Student: The target is the stress response translation initiation inhibitor YciH from a Thermoproteota archaeon: MGGEFLNSGSEEDIFSIGEILESLDKEQRKIKIRSEKRKFGKDVTVIEGISEESAPEITKHLKSKLACGGTYKNGRIELQGAHKLAVKQILQSLGYPEENIILVD

The starting binder is a nanobody, numbered sequentially along its chain: DVQLVESGGGLVQPGGSLRLSCAASESVSIFLYMAWYRQGPGEQRELVAVILNNGRTYYADSVKGRFTISRDNAKNMVYLLMSNLRPEDTAVYYCNRIGNDPWGQGTQVTVSS

Co-folded model of the target and the binder:
């Protein structure tokens, strides 16, 4: 009677955010943030690896937080200005692990 | 900062159902995940259910098949539908979006035998 719930055959099953995120990271590409120069030396920050489902709302959020222009196109978020480090910090505040965010030269 | 407010708890008989709500001040779809935790009397807070921004869900073994996490992006809401409640589900339930956010007040669920 009492032993049936004590026989948790899942005593090795650990359910944690860390394990979920690690499993997800192995299945998905890293988030890459790079700086690019455009005409007349203008800086653009480019972000790749955000899911298509989330990218439009994340673009709006980044533009608001950084008070800059930007768009989502061709699988990329593009922001006016040099924001590489600030974007990394904002993505971490949205739950993205630091190890999954790659700053690219 | 995004604020999260839990509600919908209450007193329920074993086998009953409740739907908990988590209201967010910003779009819930910008966060990589949203989660429900619970803390029973004298216990450590434990993870119950997770929903990722791509819609995938995960559940603790103790609640699989009984609880359903879902979200409504238009209303900035995350839900936990709890069915076939048991006395051991008695706890304060909290929603959270990142591990270092402050915990809210939570919502009490009491399943009386």
């Amino acid at each position: 009677m009492g032993g049936e719930f004590l026989n948790s055959g899942s005593e090795e099953d650990i359910f944690s955010i860390g394990e979920i995120l690690e499993s997800l990271d192995k299945e998905q590409r890293k988030i890459k943030i790079r700086s690019e120069k455009r005409k007349f030396g203008k800086d653009v920050t480019v972000i790749e690896g955000i899911s298509e489902e989330s990218a439009p709302e994340i673009t709006k959020h980044l533009k608001s937080k950084l008070a800059c222009g930007g768009t989502y196109k061709n699988g990329r978020i593009e922001l006016q200005g040099a924001h590489k480090l600030a974007v990394k910090q904002i993505l971490q505040s949205l739950g993205y692990p630091e190890e999954n965010i790659i700053l690219v030269d | 900062d995004v604020q999260l407010v839990e509600s919908g708890g209450g007193l329920v008989q074993p086998g009953g159902s409740l739907r908990l709500s988590c209201a967010a001040s910003e779009s819930v779809s910008i966060f990589l995940y949203m989660a429900w935790y619970r803390q029973g009397p004298g216990e450590q807070r434990e993870l119950v259910a997770v929903i990722l921004n791509n819609g995938r869900t995960y559940y603790a073994d103790s609640v699989k098949g009984r609880f359903t996490i879902s979200r409504d992006n238009a209303k900035n809401m995350v839900y936990l539908l709890m069915s076939n409640l048991r006395p051991e589900d008695t706890a304060v339930y909290y929603c959270n979006r990142i591990g270092n956010d402050p915990w809210g007040q939570g919502t009490q669920v009491t399943v009386s035998s």

Tutor: Every structure and binding outcome here is a computed prediction, not a measurement.

Student: How does predicted affinity change with I to S at position 30 of the binder?

Tutor: It falls sharply. In CDR1, I30 rests against the target's helical residues E57, I58, H61 and L94. With serine, no reliable binding pose emerges. A small polar side chain probably cannot cover that largely nonpolar patch.

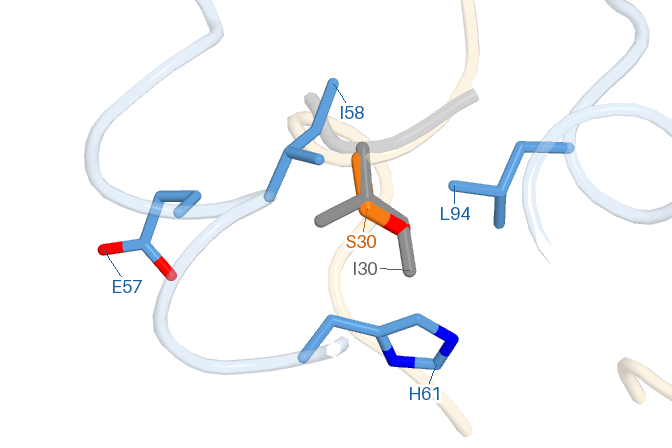
I to S at position 30, overlaid on the earlier pose, with the old side chain gray, the new one orange and target E57, I58, H61 and L94 blue. The close-ups each come from a single predicted structure, whose polar contacts are dashed; the text goes by what most predictions agree on, which may be fewer bonds.

Student: Is the predicted effect of L to Y at position 52 positive, negative or null?

Tutor: Essentially null. This CDR2 residue keeps its contact with target L24 and now reaches Q28, while binder Y58 also meets L24. However, binder Y33 and L47 lose contacts along the target's F15 to I17 stretch, so gains and losses may cancel.

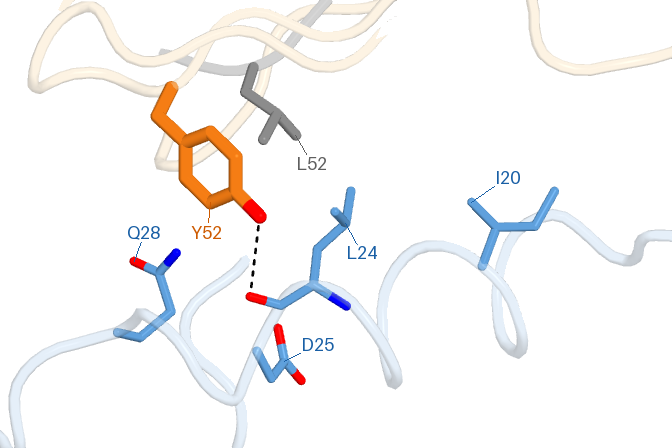
L to Y at position 52, with target I20, L24, D25 and Q28.

Student: Do S to Y at position 29 and V to A at position 50 together make the binder stick better?

Tutor: No, predicted binding stays roughly where it was. In CDR1, S29 only grazes target S54 and E57, whereas Y29 lies against E53 and E57 and makes a backbone hydrogen bond to S54. In CDR2, alanine gives up most of valine's contact with target I17 and I20. One replacement could be masking the other.

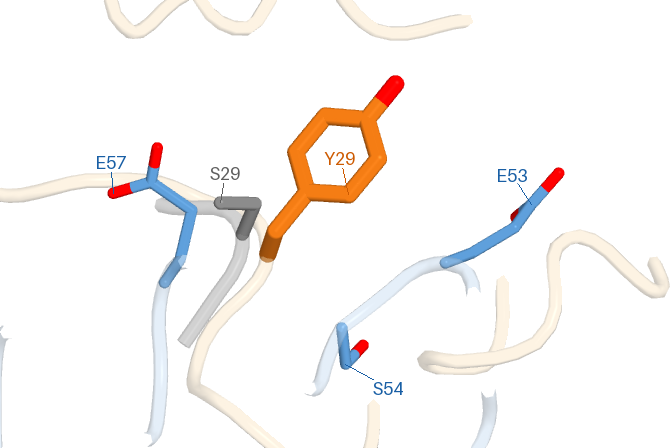
S to Y at position 29, with target E53, S54 and E57.

Student: What happens to predicted affinity with R to F at position 97?

Tutor: It holds steady. In CDR3, R97 just brushes target S93, and phenylalanine only skims S93, L94 and G95. Binder R71 gains a salt bridge to target E53, without evident benefit. The starting design remains the current lead.

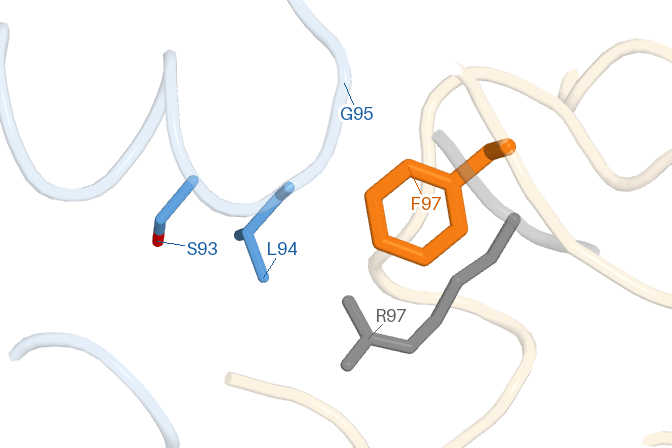
R to F at position 97, with target S93, L94 and G95.

Student: Is I to L at position 30 positive, negative or null?

Tutor: Null, by prediction. Leucine retains target I58, H61 and L94 but loses E57, and binder N53 loses its hydrogen bond to target S54. Similar size and hydrophobicity seem enough to preserve the fit.

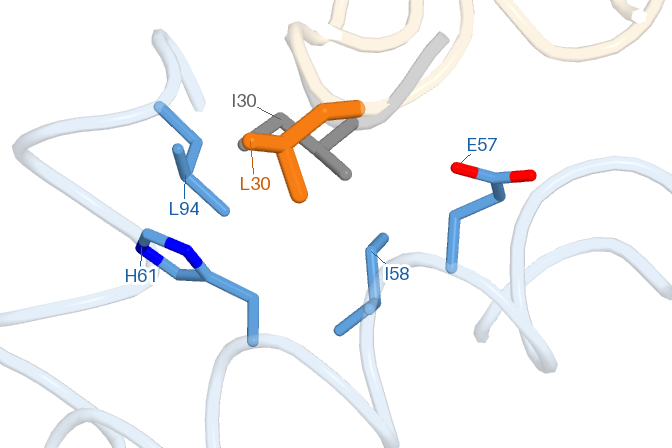
I to L at position 30, with target E57, I58, H61 and L94.

Student: Does V to L at position 50 improve binding?

Tutor: No, the prediction is about the same. Although larger, leucine loses valine's hold on target I17 and I20, and binder L47 and Y58 slip away from target F15. The contacts don't explain why this costs so little.

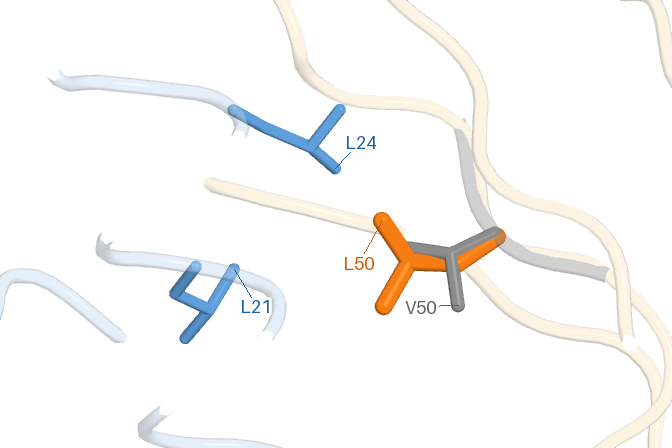
V to L at position 50, with the old binder overlaid on the new pose, beside target L21 and L24.

Student: Describe the change in predicted affinity from R to Y at position 56.

Tutor: It barely moves. R56 in CDR2 forms a salt bridge with target E27, and tyrosine finds no lasting contact in its place. Water competes for exposed charges, which may be why this pairing is dispensable.

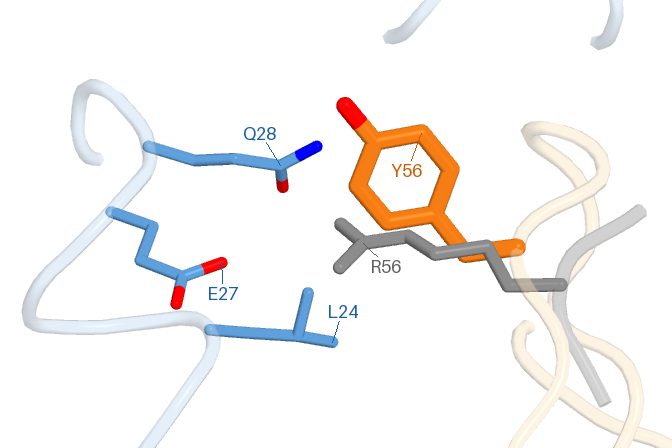
R to Y at position 56, with target L24, E27 and Q28.

Student: Is the effect of L to F at position 32 positive, negative or null?

Tutor: Positive, in the prediction. L32 in CDR1 contacts target L21, G95 and Y96, with a hydrogen bond between its backbone and that of L94. Phenylalanine keeps all this and adds target L24 and P97. The broader ring probably fills the nonpolar space between helix and loop more completely. This candidate becomes the current lead.

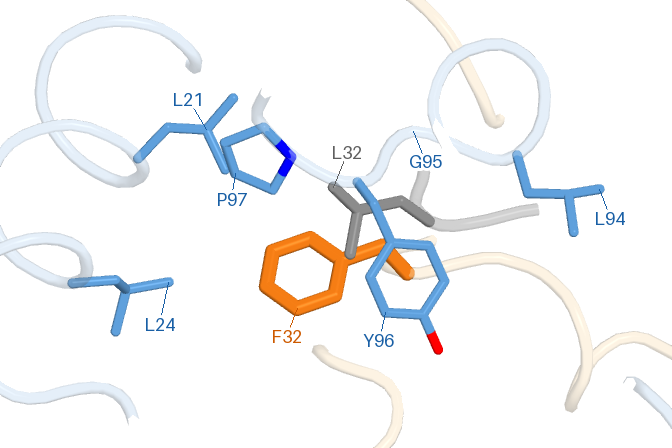
L to F at position 32, with target L21, L24, L94, G95, Y96 and P97.

Student: Does R to T at position 56 make it stick better?

Tutor: No, predicted binding stays near that of the current lead. The salt bridge to target E27 disappears with nothing in its place, and binder I98 loses target G95. Again, the charge appears optional.

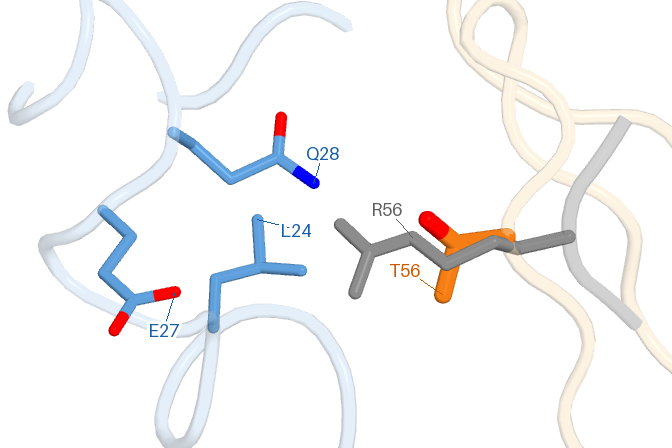
R to T at position 56, with target L24, E27 and Q28.

Student: How does predicted affinity respond to E to L at position 26 with F to L at position 31?

Tutor: It holds steady. Both are in CDR1. Position 26 remains marginal, grazing target H61 and now L94, while L31 contacts L94 as phenylalanine did. The pose shifts, trading some contacts with target F15, I20 and E57 for others with I17, L21 and L24, apparently an even exchange.

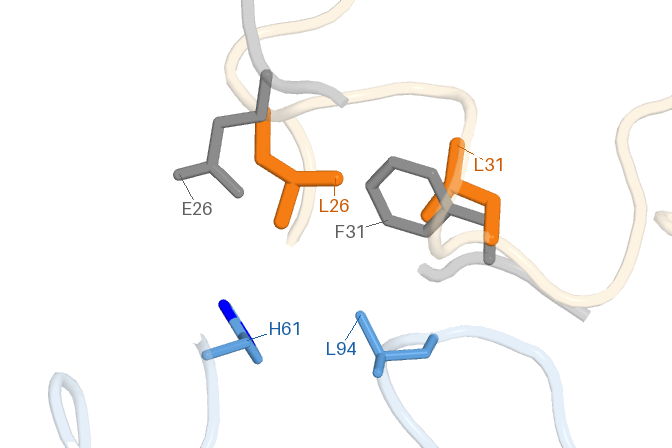
E to L at position 26 and F to L at position 31, with target H61 and L94.

Student: Are I to F at position 30 and R to F at position 97 together positive, negative or null?

Tutor: Strongly negative, as modelled. F30 touches the same target residues as isoleucine, E57, I58, H61 and L94, while F97 loses arginine's faint contact with S93. These contacts don't explain the drop. Since F97 was harmless earlier, I suspect the ring fits poorly at position 30, though this candidate cannot separate them.

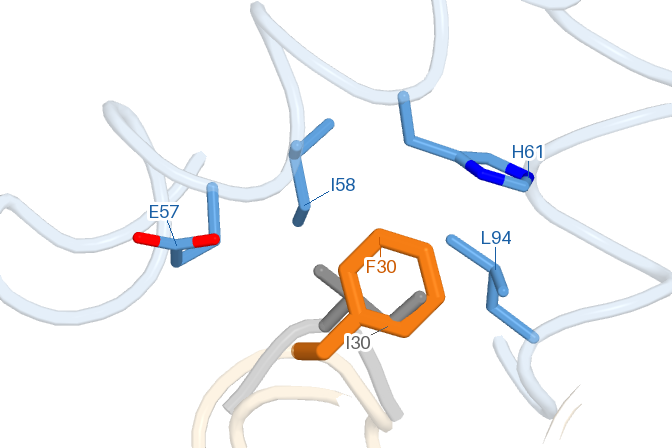
I to F at position 30, with target E57, I58, H61 and L94.

Student: Do F to Y at position 32 and Y to N at position 33 improve binding?

Tutor: No, predicted binding is much worse, and no dependable pose is found. In the current lead, F32 nestles between the target's L21 helix and G95 to P97 loop, and its CDR1 neighbor Y33 covers target I17. Both replacements add polarity against nonpolar surface, so either could be responsible.

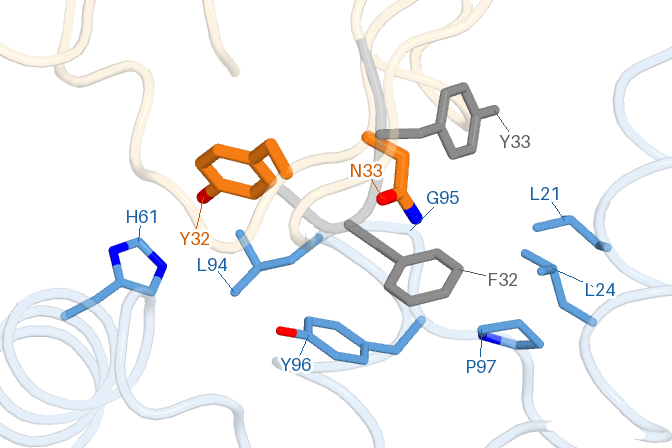
F to Y at position 32 and Y to N at position 33, overlaid on the earlier pose, with target L21, L24, H61 and L94 to P97.

Student: What does R to F at position 97 alone do to the current lead's predicted affinity?

Tutor: It rises. Where arginine only brushed target S93, the ring now settles against L94, although binder I98 loses target G95. This replacement was neutral before F32 arrived, so its value seems to depend on its surroundings. The result also implicates F30 in the earlier paired drop. F97 joins the current lead.

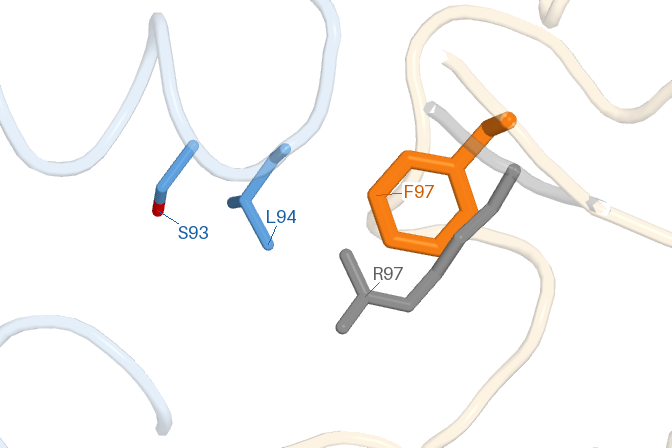
R to F at position 97, with target S93 and L94.

Student: Is S to Y at position 29 alone positive, negative or null?

Tutor: The predicted effect is positive. Tyrosine keeps the backbone hydrogen bond to target S54 and lies against E53 and E57, probably covering surface that serine cannot reach. Binder N53 gains backbone hydrogen bonds to target S51 and S54, and binder N73 switches its hydrogen bond from target E53 to E57. The earlier neutral result may reflect the accompanying A50 or the different background. Y29 is carried forward.

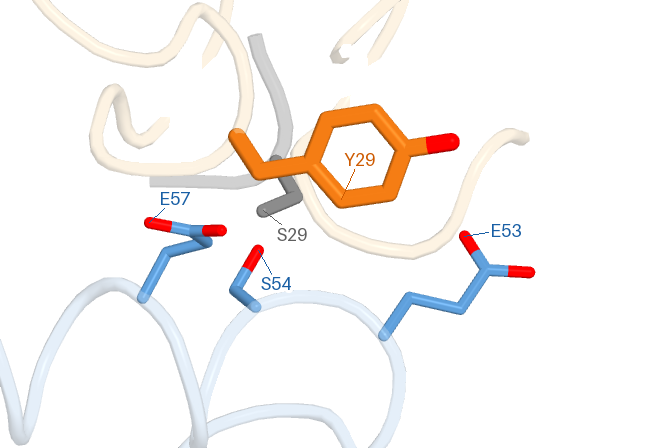
S to Y at position 29, with target E53, S54 and E57.

Student: Does I to W at position 30 make the binder stick better?

Tutor: No, it makes predicted binding far worse, leaving no trustworthy pose. Tryptophan is probably too bulky for isoleucine's place among target E57, I58, H61 and L94. Taken with serine, leucine and phenylalanine, this suggests a site suited to a medium aliphatic side chain.

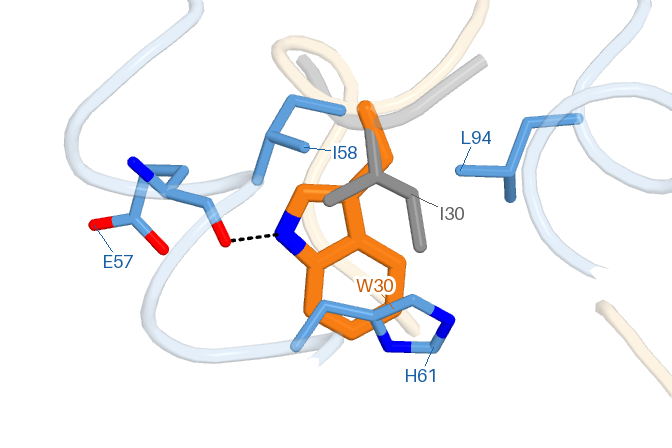
I to W at position 30, with target E57, I58, H61 and L94.

Student: Describe the change in predicted affinity from F to K at position 32.

Tutor: It falls steeply. Lysine forms a salt bridge with target D25 and a hydrogen bond to Q28, and retains G95, Y96 and the backbone bond to L94. But it loses target L21 and P97, and the pose shifts, loosening contacts with F15 to I17. The polar gains apparently cannot repay the lost hydrophobic fit.

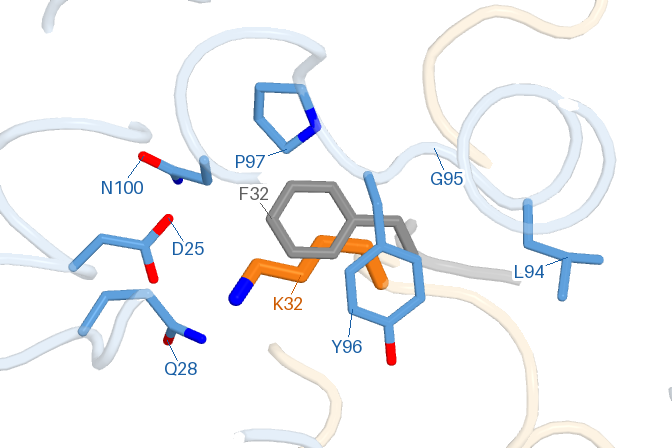
F to K at position 32, with target D25, Q28, L94 to P97 and N100.

Student: Are L to I at position 52 and Y to G at position 58 positive, negative or null?

Tutor: Strongly negative, by prediction. I52 still meets target L24, but glycine removes the CDR2 ring that covered F15 and I20. Binder L47 also loses target F15 and S16, and binder F32 loses L21. The missing ring is the likelier cause, though neither replacement is tested alone.

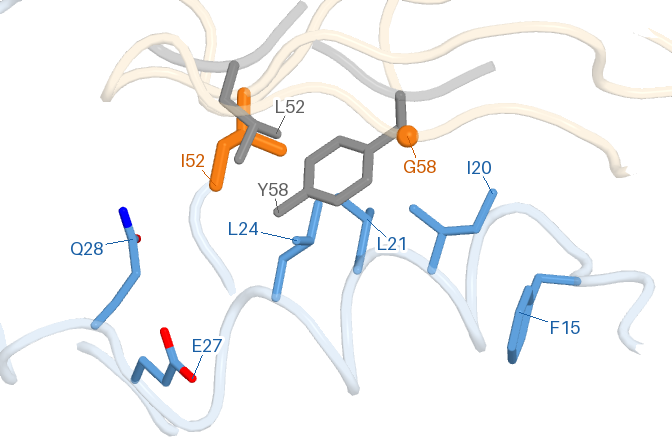
L to I at position 52 and Y to G at position 58, with target F15, I20, L21, L24, E27 and Q28.

Student: Do Y to L at position 33 and T to I at position 57 improve binding?

Tutor: Yes, predicted binding improves. L33 touches target I17 as tyrosine did, and position 57 in CDR2 has no stable target contact before or after. Binder I98 gains target I17 and L21, and binder N53 settles against Y96, while binder V50 loses I17. The smaller leucine may let neighbors approach, but the credit belongs to the pair, and both are kept.

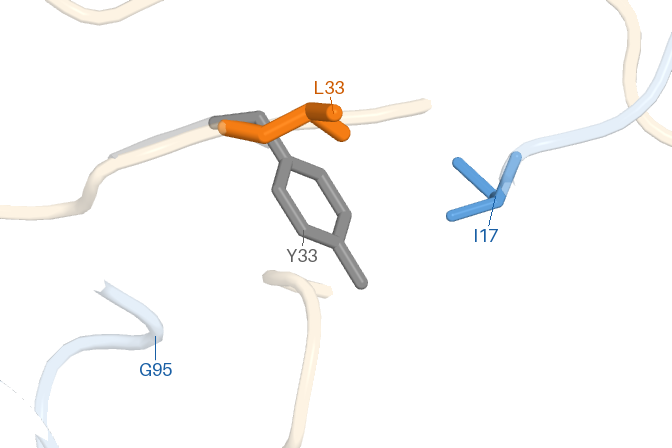
Y to L at position 33, with target I17 and G95.

Student: Which design is best overall?

Tutor: That last candidate, with Y29, F32, L33, I57 and F97. It is predicted to bind far better than the start, with a confidently modelled interface: DVQLVESGGGLVQPGGSLRLSCAASESVYIFFLMAWYRQGPGEQRELVAVILNNGRIYYADSVKGRFTISRDNAKNMVYLLMSNLRPEDTAVYYCNFIGNDPWGQGTQVTVSS

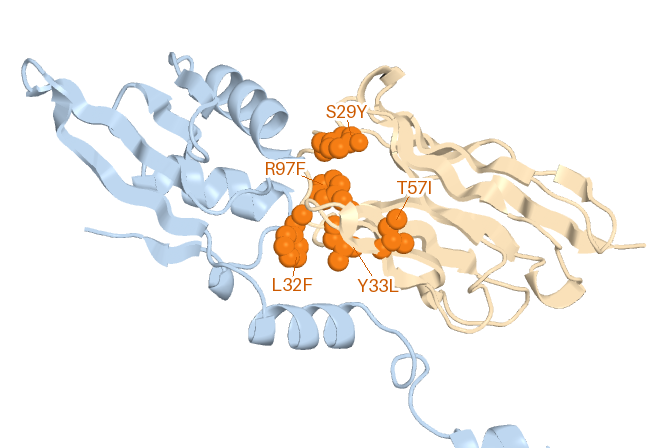
The final complex, with the target pale blue, the binder pale orange and side chains that differ from the start as orange spheres.

Student: What does this target want from a binder?

Tutor: The predictions favor well-fitted hydrophobic side chains, especially in CDR1. Binder position 30 suits isoleucine or leucine against target I58, H61 and L94. Position 32 does best with phenylalanine, spanning target L21, L24 and the G95 to P97 loop. With that in place, phenylalanine at 97 helps beside target L94, and tyrosine at 29 helps along E53 and E57.

Over the target's F15 to L24 stretch, the best design sets binder L33, L47, Y58 and I98, and the ring at 58 looks worth preserving. Binder positions 50, 52 and 56 appear more forgiving.

The predictions argue against serine or aromatic bulk at 30, lysine at 32, added polarity at 32 and 33 together, and trading nonpolar contact for a salt bridge.